Researcher: The target is the FlgN protein from Proteiniborus, or possibly one domain of it. The site lies mostly along its helices and mixes hydrophobic side chains with polar and charged ones.

Target sequence: MKILVEELKEVLLEELNIYEEMLELTIKKTDIIANGKINDLDNITQLENSAILRLGKLEDRREKVVNNIQKQLGTEEASTITDILNKLSDADSIKQEIDNITRKLAKVLNTLKEKNDLNSLLIKDTLEYIELNINLLTNVSERGIYNNRVQKEDTSQKISLFDTKA

Starting minibinder, 69 residues: PSPEEIRRRLRNRLEDIRAQNNALNAVLVSLDGPDAVPADSPPPDPEFRGLTAAQAFRVLIEVVEANPD

Predicted complex (target, then binder):
Amino acid sequence: MKILVEELKEVLLEELNIYEEMLELTIKKTDIIANGKINDLDNITQLENSAILRLGKLEDRREKVVNNIQKQLGTEEASTITDILNKLSDADSIKQEIDNITRKLAKVLNTLKEKNDLNSLLIKDTLEYIELNINLLTNVSERGIYNNRVQKEDTSQKISLFDTKA
Amino acid sequence: PSPEEIRRRLRNRLEDIRAQNNALNAVLVSLDGPDAVPADSPPPDPEFRGLTAAQAFRVLIEVVEANPD
Repeated sequence: MKILVEELKEVLLEELNIYEEMLELTIKKTDIIANGKINDLDNITQLENSAILRLGKLEDRREKVVNNIQKQLGTEEASTITDILNKLSDADSIKQEIDNITRKLAKVLNTLKEKNDLNSLLIKDTLEYIELNINLLTNVSERGIYNNRVQKEDTSQKISLFDTKA
Repeated sequence: PSPEEIRRRLRNRLEDIRAQNNALNAVLVSLDGPDAVPADSPPPDPEFRGLTAAQAFRVLIEVVEANPD
């Protein structure tokens, strides 16, 4: 039991570190989406994908450790880490250590969800703006070829929100 | 590359990122802390209750791998 609970603590700590990395990437991603630079989007996506793959392996590991703890406790399929901790002796200091880690995880995950939701809204608005500008510029371009001299300054704004420089 | 080609690549990339963000959000909901929904609340949708965090991650990884370079 003690070895399994120590492994649970280790997995949760590793997850916490990677979720903190994910949060940093997600915060940087907001600015990258707003600037519309394709290469920066590709680069940050690769970093996120690497972190996601590592988290997937840790989640598989956590699930196995939790299942083994439940078997030793003789409990049915428990749903939460809190249920497992409640079955441990209160005199075990590792119970408080795991509780502290899960509180930090909940905070990081909540913040990550908030930033991910913000980025999803930003992506949605950016896509809508791209579609709207394509429609307007296509109609103006077809009709305004003769007047291109007068509106040359405005032509540079076709994709201005997300591609500030080529 | 033409301006239309650049816009199309950016649009496609943003759509891929949106799909990934949606899958990641599903993972984050599955991991919503160690505390389950209180017993006095209606149970979650049975379909959602059948998903574990590992299963939600599998879906997310499939989305990630469906977006190759």

How do the two fit together?

Modeller: The binder's first helix runs along the target from Ile134 past Ile123 to Leu109, while its second covers the target's stretch from Asn49 to Glu59. All structures and outcomes here are computed predictions, with no laboratory measurement behind them. Each mutant is compared with the current lead, initially the starting design.

Researcher: What does N21Y do?

Modeller: Asn21, in the binder's first helix, hydrogen-bonds to target Lys29 and Asn116 and rests against the latter. The swap is predicted to destabilize the complex greatly. No reliable pose emerges, so the new contacts are unknown. Tyrosine is probably too bulky to reproduce the small amide's hydrogen bonds.

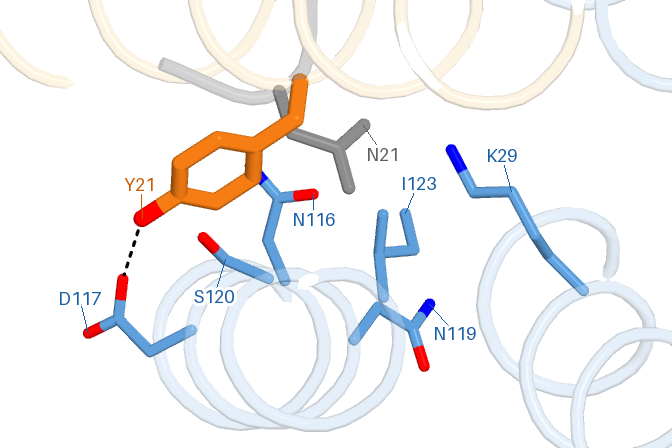
N21Y near target Lys29, Asn116 and Asn119, with the old side chain gray, the new one orange and target residues blue. Each close-up shows one of several predicted models, with close polar atoms joined by dashes; the description keeps to bonds found in a majority of the models.

Researcher: And L60F, in the second helix?

Modeller: Leu60 lies against target Ile52. The predicted effect is negative. Phenylalanine reaches target Asn49 as well as Ile52, but the binder shifts, and its Val64 loses Ile52 while its Arg13 loses target Leu41. The ring may need more room than this spot offers.

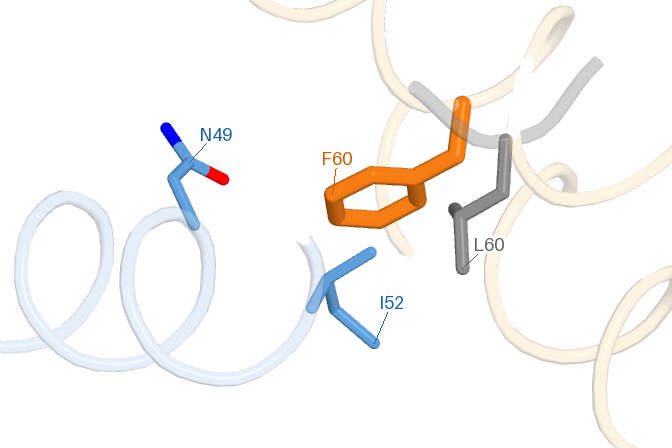
L60F beside target Asn49 and Ile52.

Researcher: What about S41D?

Modeller: Ser41 sits in a binder loop with no lasting target contact. Predicted binding is essentially unchanged. Aspartate finds no steady partner either, which probably explains why the added charge matters little. The swap is not kept.

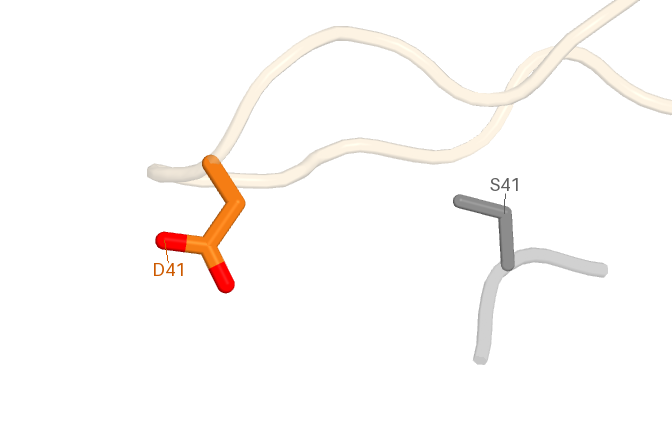
S41D, with the old binder laid onto the new pose and no target residue near enough to draw.

Researcher: How does R13S fare?

Modeller: Arg13, in the first helix, touches target Leu41 and forms a salt bridge with target Asp42. This mutant is predicted to diminish binding. Serine still meets Leu41 but cannot form the bridge, so the missing charge pair is the likely cost.

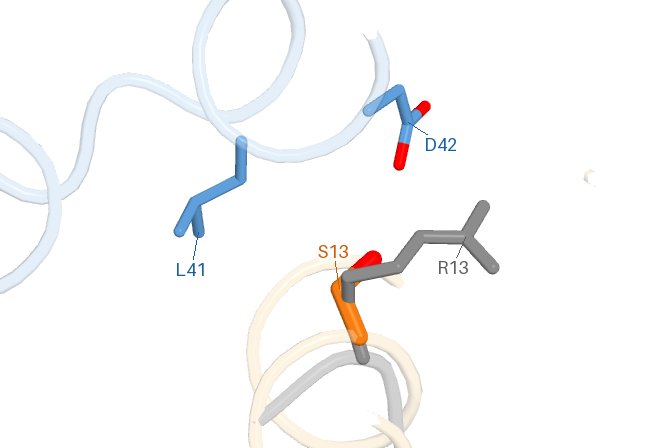
R13S with target Leu41 and Asp42.

Researcher: What happens with F57H?

Modeller: Phe57, in the second helix, presses against target Leu55, Gly56 and Glu59. The predicted effect is strongly negative, and the binder can no longer be placed with confidence. A glycine leaves room on a helix surface for a flat, nonpolar ring, and the smaller, more polar histidine is presumably a poor substitute there.

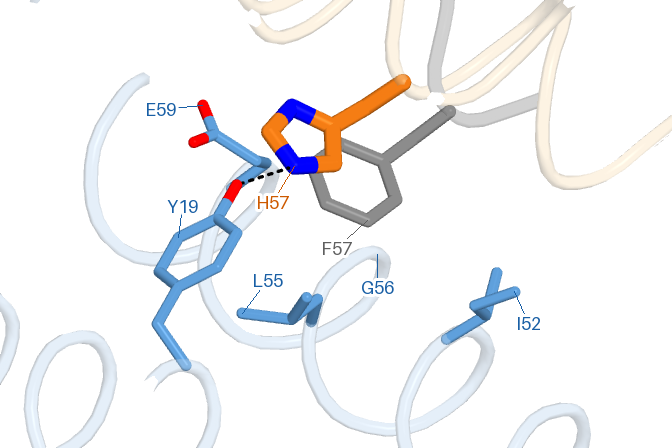
F57H among target Tyr19, Ile52, Leu55, Gly56 and Glu59.

Researcher: Does I17L make a difference?

Modeller: Ile17, in the first helix, sits among target Lys29, Leu41 and Ile123. The predicted effect is neutral, and isoleucine stays. Leucine retains Lys29 and Ile123 and trades Leu41 for target Ile33, apparently an even exchange between hydrophobic side chains of equal size.

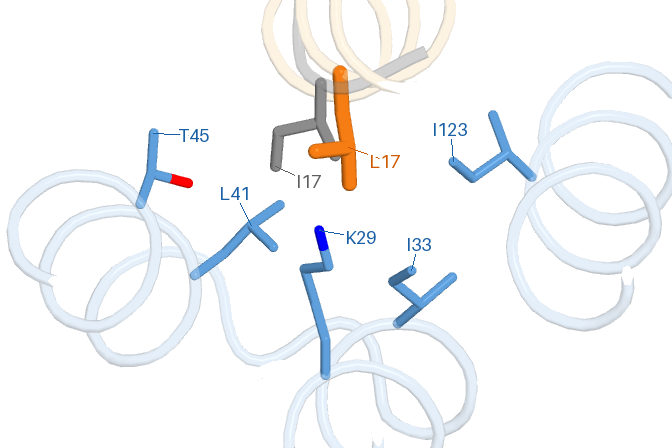
I17L surrounded by target Lys29, Ile33, Leu41 and Ile123.

Researcher: What comes of L28Y?

Modeller: Leu28, late in the first helix, contacts target Leu112 and Lys113. The complex is predicted to be about as stable as before, so the swap is set aside. Tyrosine keeps both contacts and adds target Leu109 and Asn116. There seems to be space for a ring, though touching more residues brings no evident benefit.

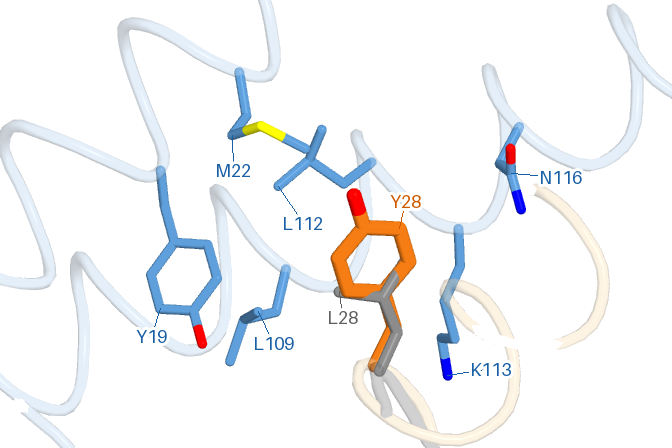
L28Y near target Leu109, Leu112, Lys113 and Asn116.

Researcher: And Q20Y?

Modeller: Gln20, in the first helix, hydrogen-bonds to target Asn49. Predicted binding holds level, and the current lead stands. Tyrosine gives up that bond and lies against target Glu48 and Ile52, so the new packing may offset the lost polar interaction.

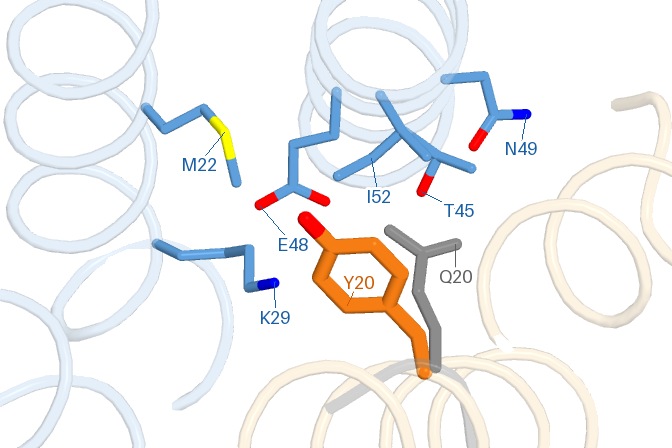
Q20Y alongside target Glu48, Asn49 and Ile52.

Researcher: What does I61N do?

Modeller: Ile61, in the second helix, leans on target Leu53. The swap is predicted to destabilize the complex. Asparagine still touches Leu53, and new contacts appear elsewhere, including a salt bridge from binder Arg9 to target Asp42. These apparently fail to compensate for placing a polar amide against a hydrophobic side chain.

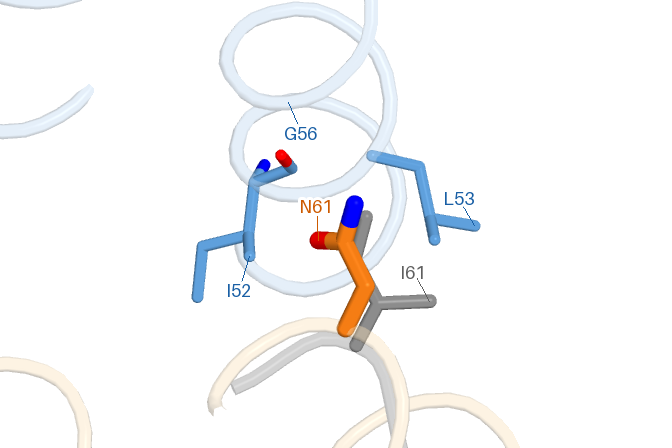
I61N facing target Ile52, Leu53 and Gly56.

Researcher: How about P68A?

Modeller: Pro68 is in the binder's C-terminal tail and has no persistent contact with the target. The predicted effect is positive, and this mutant becomes the current lead. Alanine has no such contact either, so the contacts do not explain the gain. Releasing proline's backbone constraint might help the tail settle, but that is conjecture.

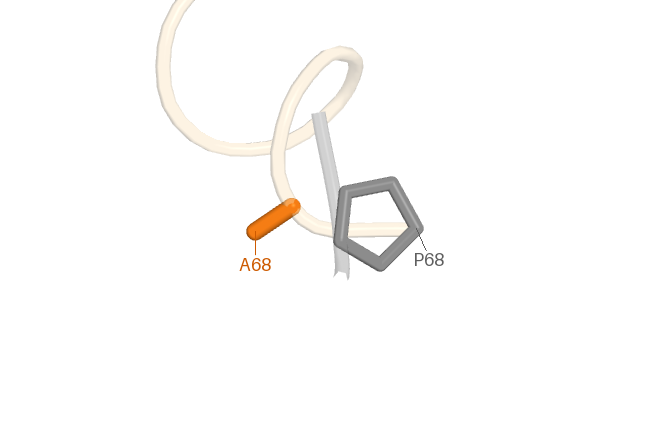
P68A, with no target residue close enough to show.

Researcher: With Ala68 carried forward, what does P42T do?

Modeller: Pro42, in the loop between the binder's helices, has no regular partner on the target. Binding is predicted to stay much the same, and proline is retained. Threonine only grazes target Asp117, probably too lightly to matter.

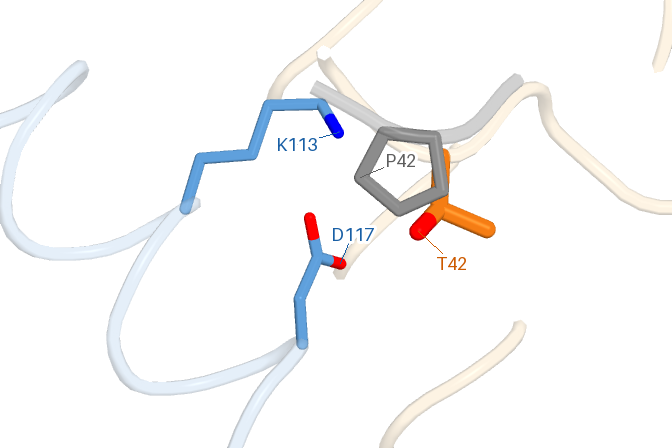
P42T near target Lys113 and Asp117.

Researcher: And S41D on this background?

Modeller: The binder's Ser41 still makes no sustained target contact from its loop. Again the predicted effect is neutral, and the swap is dropped. Aspartate remains unengaged, consistent with a position outside the interface. A salt bridge that the current lead makes between its Arg11 and target Glu131 disappears without apparent cost.

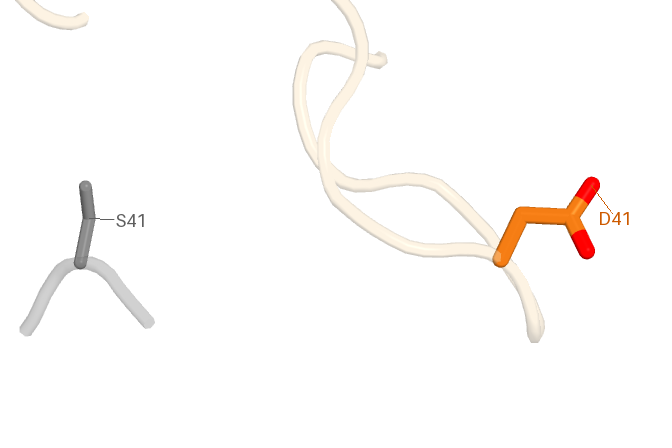
S41D, with the old binder superimposed on the new pose and no target residue within drawing range.

Researcher: What about L28M?

Modeller: Here too, the first helix's Leu28 starts against target Leu112 and Lys113. Methionine is predicted to diminish binding. It keeps both neighbours and adds target Leu109, while binder Arg13 and Arg18 lose their packing with target Leu41 and Leu127, respectively. Since tyrosine is tolerated, size is an unlikely cause. Methionine's flexible chain may cost more to hold in place.

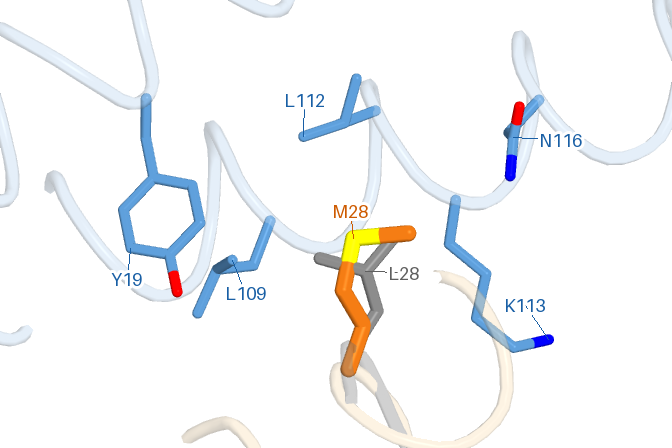
L28M beside target Leu109, Leu112 and Lys113.

Researcher: How does I17V compare?

Modeller: Binder Ile17 is nestled against target Lys29, Leu41 and Ile123. No appreciable change in binding is predicted, so the current lead remains. The shorter valine loses Lys29 but holds Leu41 and Ile123. Together with the leucine mutant, this suggests that several branched hydrophobic shapes can serve here.

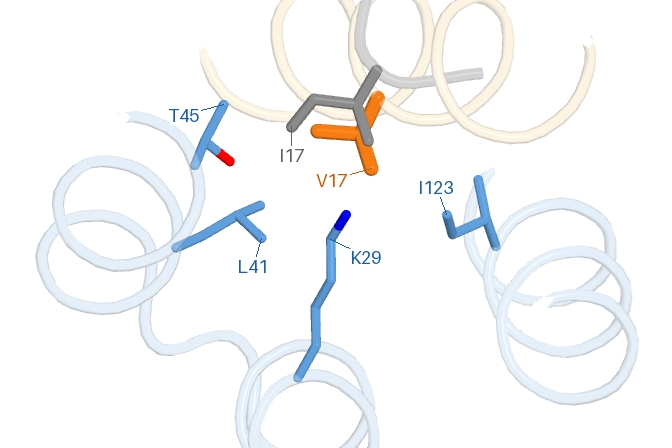
I17V with target Lys29, Leu41, Thr45 and Ile123.

Researcher: What follows from V64A?

Modeller: Val64, late in the second helix, meets target Asn49 and Ile52. The predicted effect is negative. Alanine touches both and adds a backbone hydrogen bond with Asn49, but binder Phe57 loses target Gly56 and binder Ile61 loses target Leu53. Valine's bulk may help seat the whole helix.

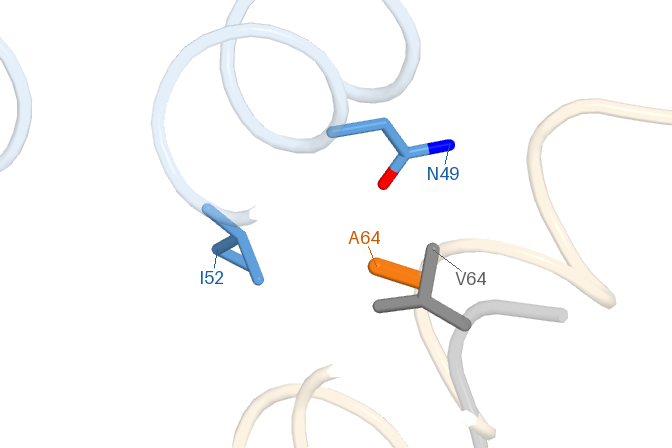
V64A against target Asn49 and Ile52.

Researcher: And L14E?

Modeller: Leu14, in the first helix, lies against target Ile123, Thr126 and Leu127. The swap is predicted to boost binding greatly, making this mutant the current lead. Glutamate contacts target Ile123 and Lys124, forms a salt bridge with that lysine and hydrogen-bonds to target Ser120. The binder also repositions, its Arg7 pairing with target Glu131 and its Pro3 reaching target Ile134. Replacing an interface leucine with a charge is often costly, but here the carboxylate finds both a positive partner and a hydrogen-bond donor, which likely favors the new pose.

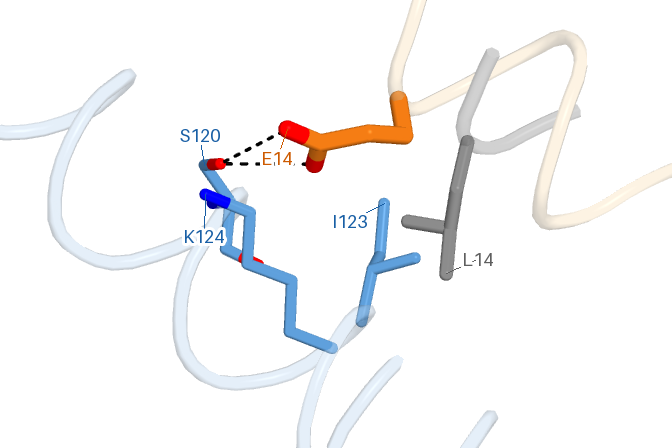
L14E with target Ser120, Ile123 and Lys124, the old binder overlaid on the new pose.

Researcher: Which design comes out best overall?

Modeller: The one carrying L14E/P68A. Its interface is confidently modelled, and its predicted binding is far better than the starting design's.

Final sequence: PSPEEIRRRLRNREEDIRAQNNALNAVLVSLDGPDAVPADSPPPDPEFRGLTAAQAFRVLIEVVEANAD

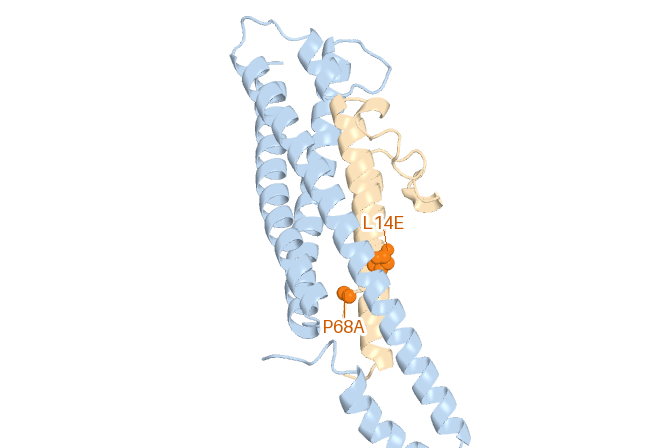
The whole final complex, with the target pale blue, the binder pale orange and the changed side chains, Glu14 and Ala68, as orange spheres.

Researcher: What does this target want from a binder?

Modeller: Along the binder's first helix, the predictions favor matched charges and hydrogen bonds amid hydrophobic packing. That means glutamate at 14 for target Ser120 and Lys124, and a compact asparagine at 21 for target Asn116. In the final model, binder Arg7 and Arg11 pair with target Glu131, while binder Leu10 covers the patch formerly under Leu14. Arginine is preferred over serine at 13, although the bridge to target Asp42 ends up with binder Arg9. Position 17 accepts isoleucine, leucine or valine, and position 28 leucine or tyrosine.

On the second helix, they favor a fitted hydrophobic face of Phe57, Leu60, Ile61 and Val64 over the target's stretch from Asn49 to Glu59. In the tail, alanine is preferred to proline at 68 for unclear reasons, while the loop swaps at 41 and 42 matter little.

Most of these preferences come from the pose before L14E and may not all transfer. Within that limit, the predictions argue most strongly against tyrosine at 21 and histidine at 57, and also against serine at 13, methionine at 28, a bulkier ring at 60, a polar amide at 61 and trimming position 64 to alanine.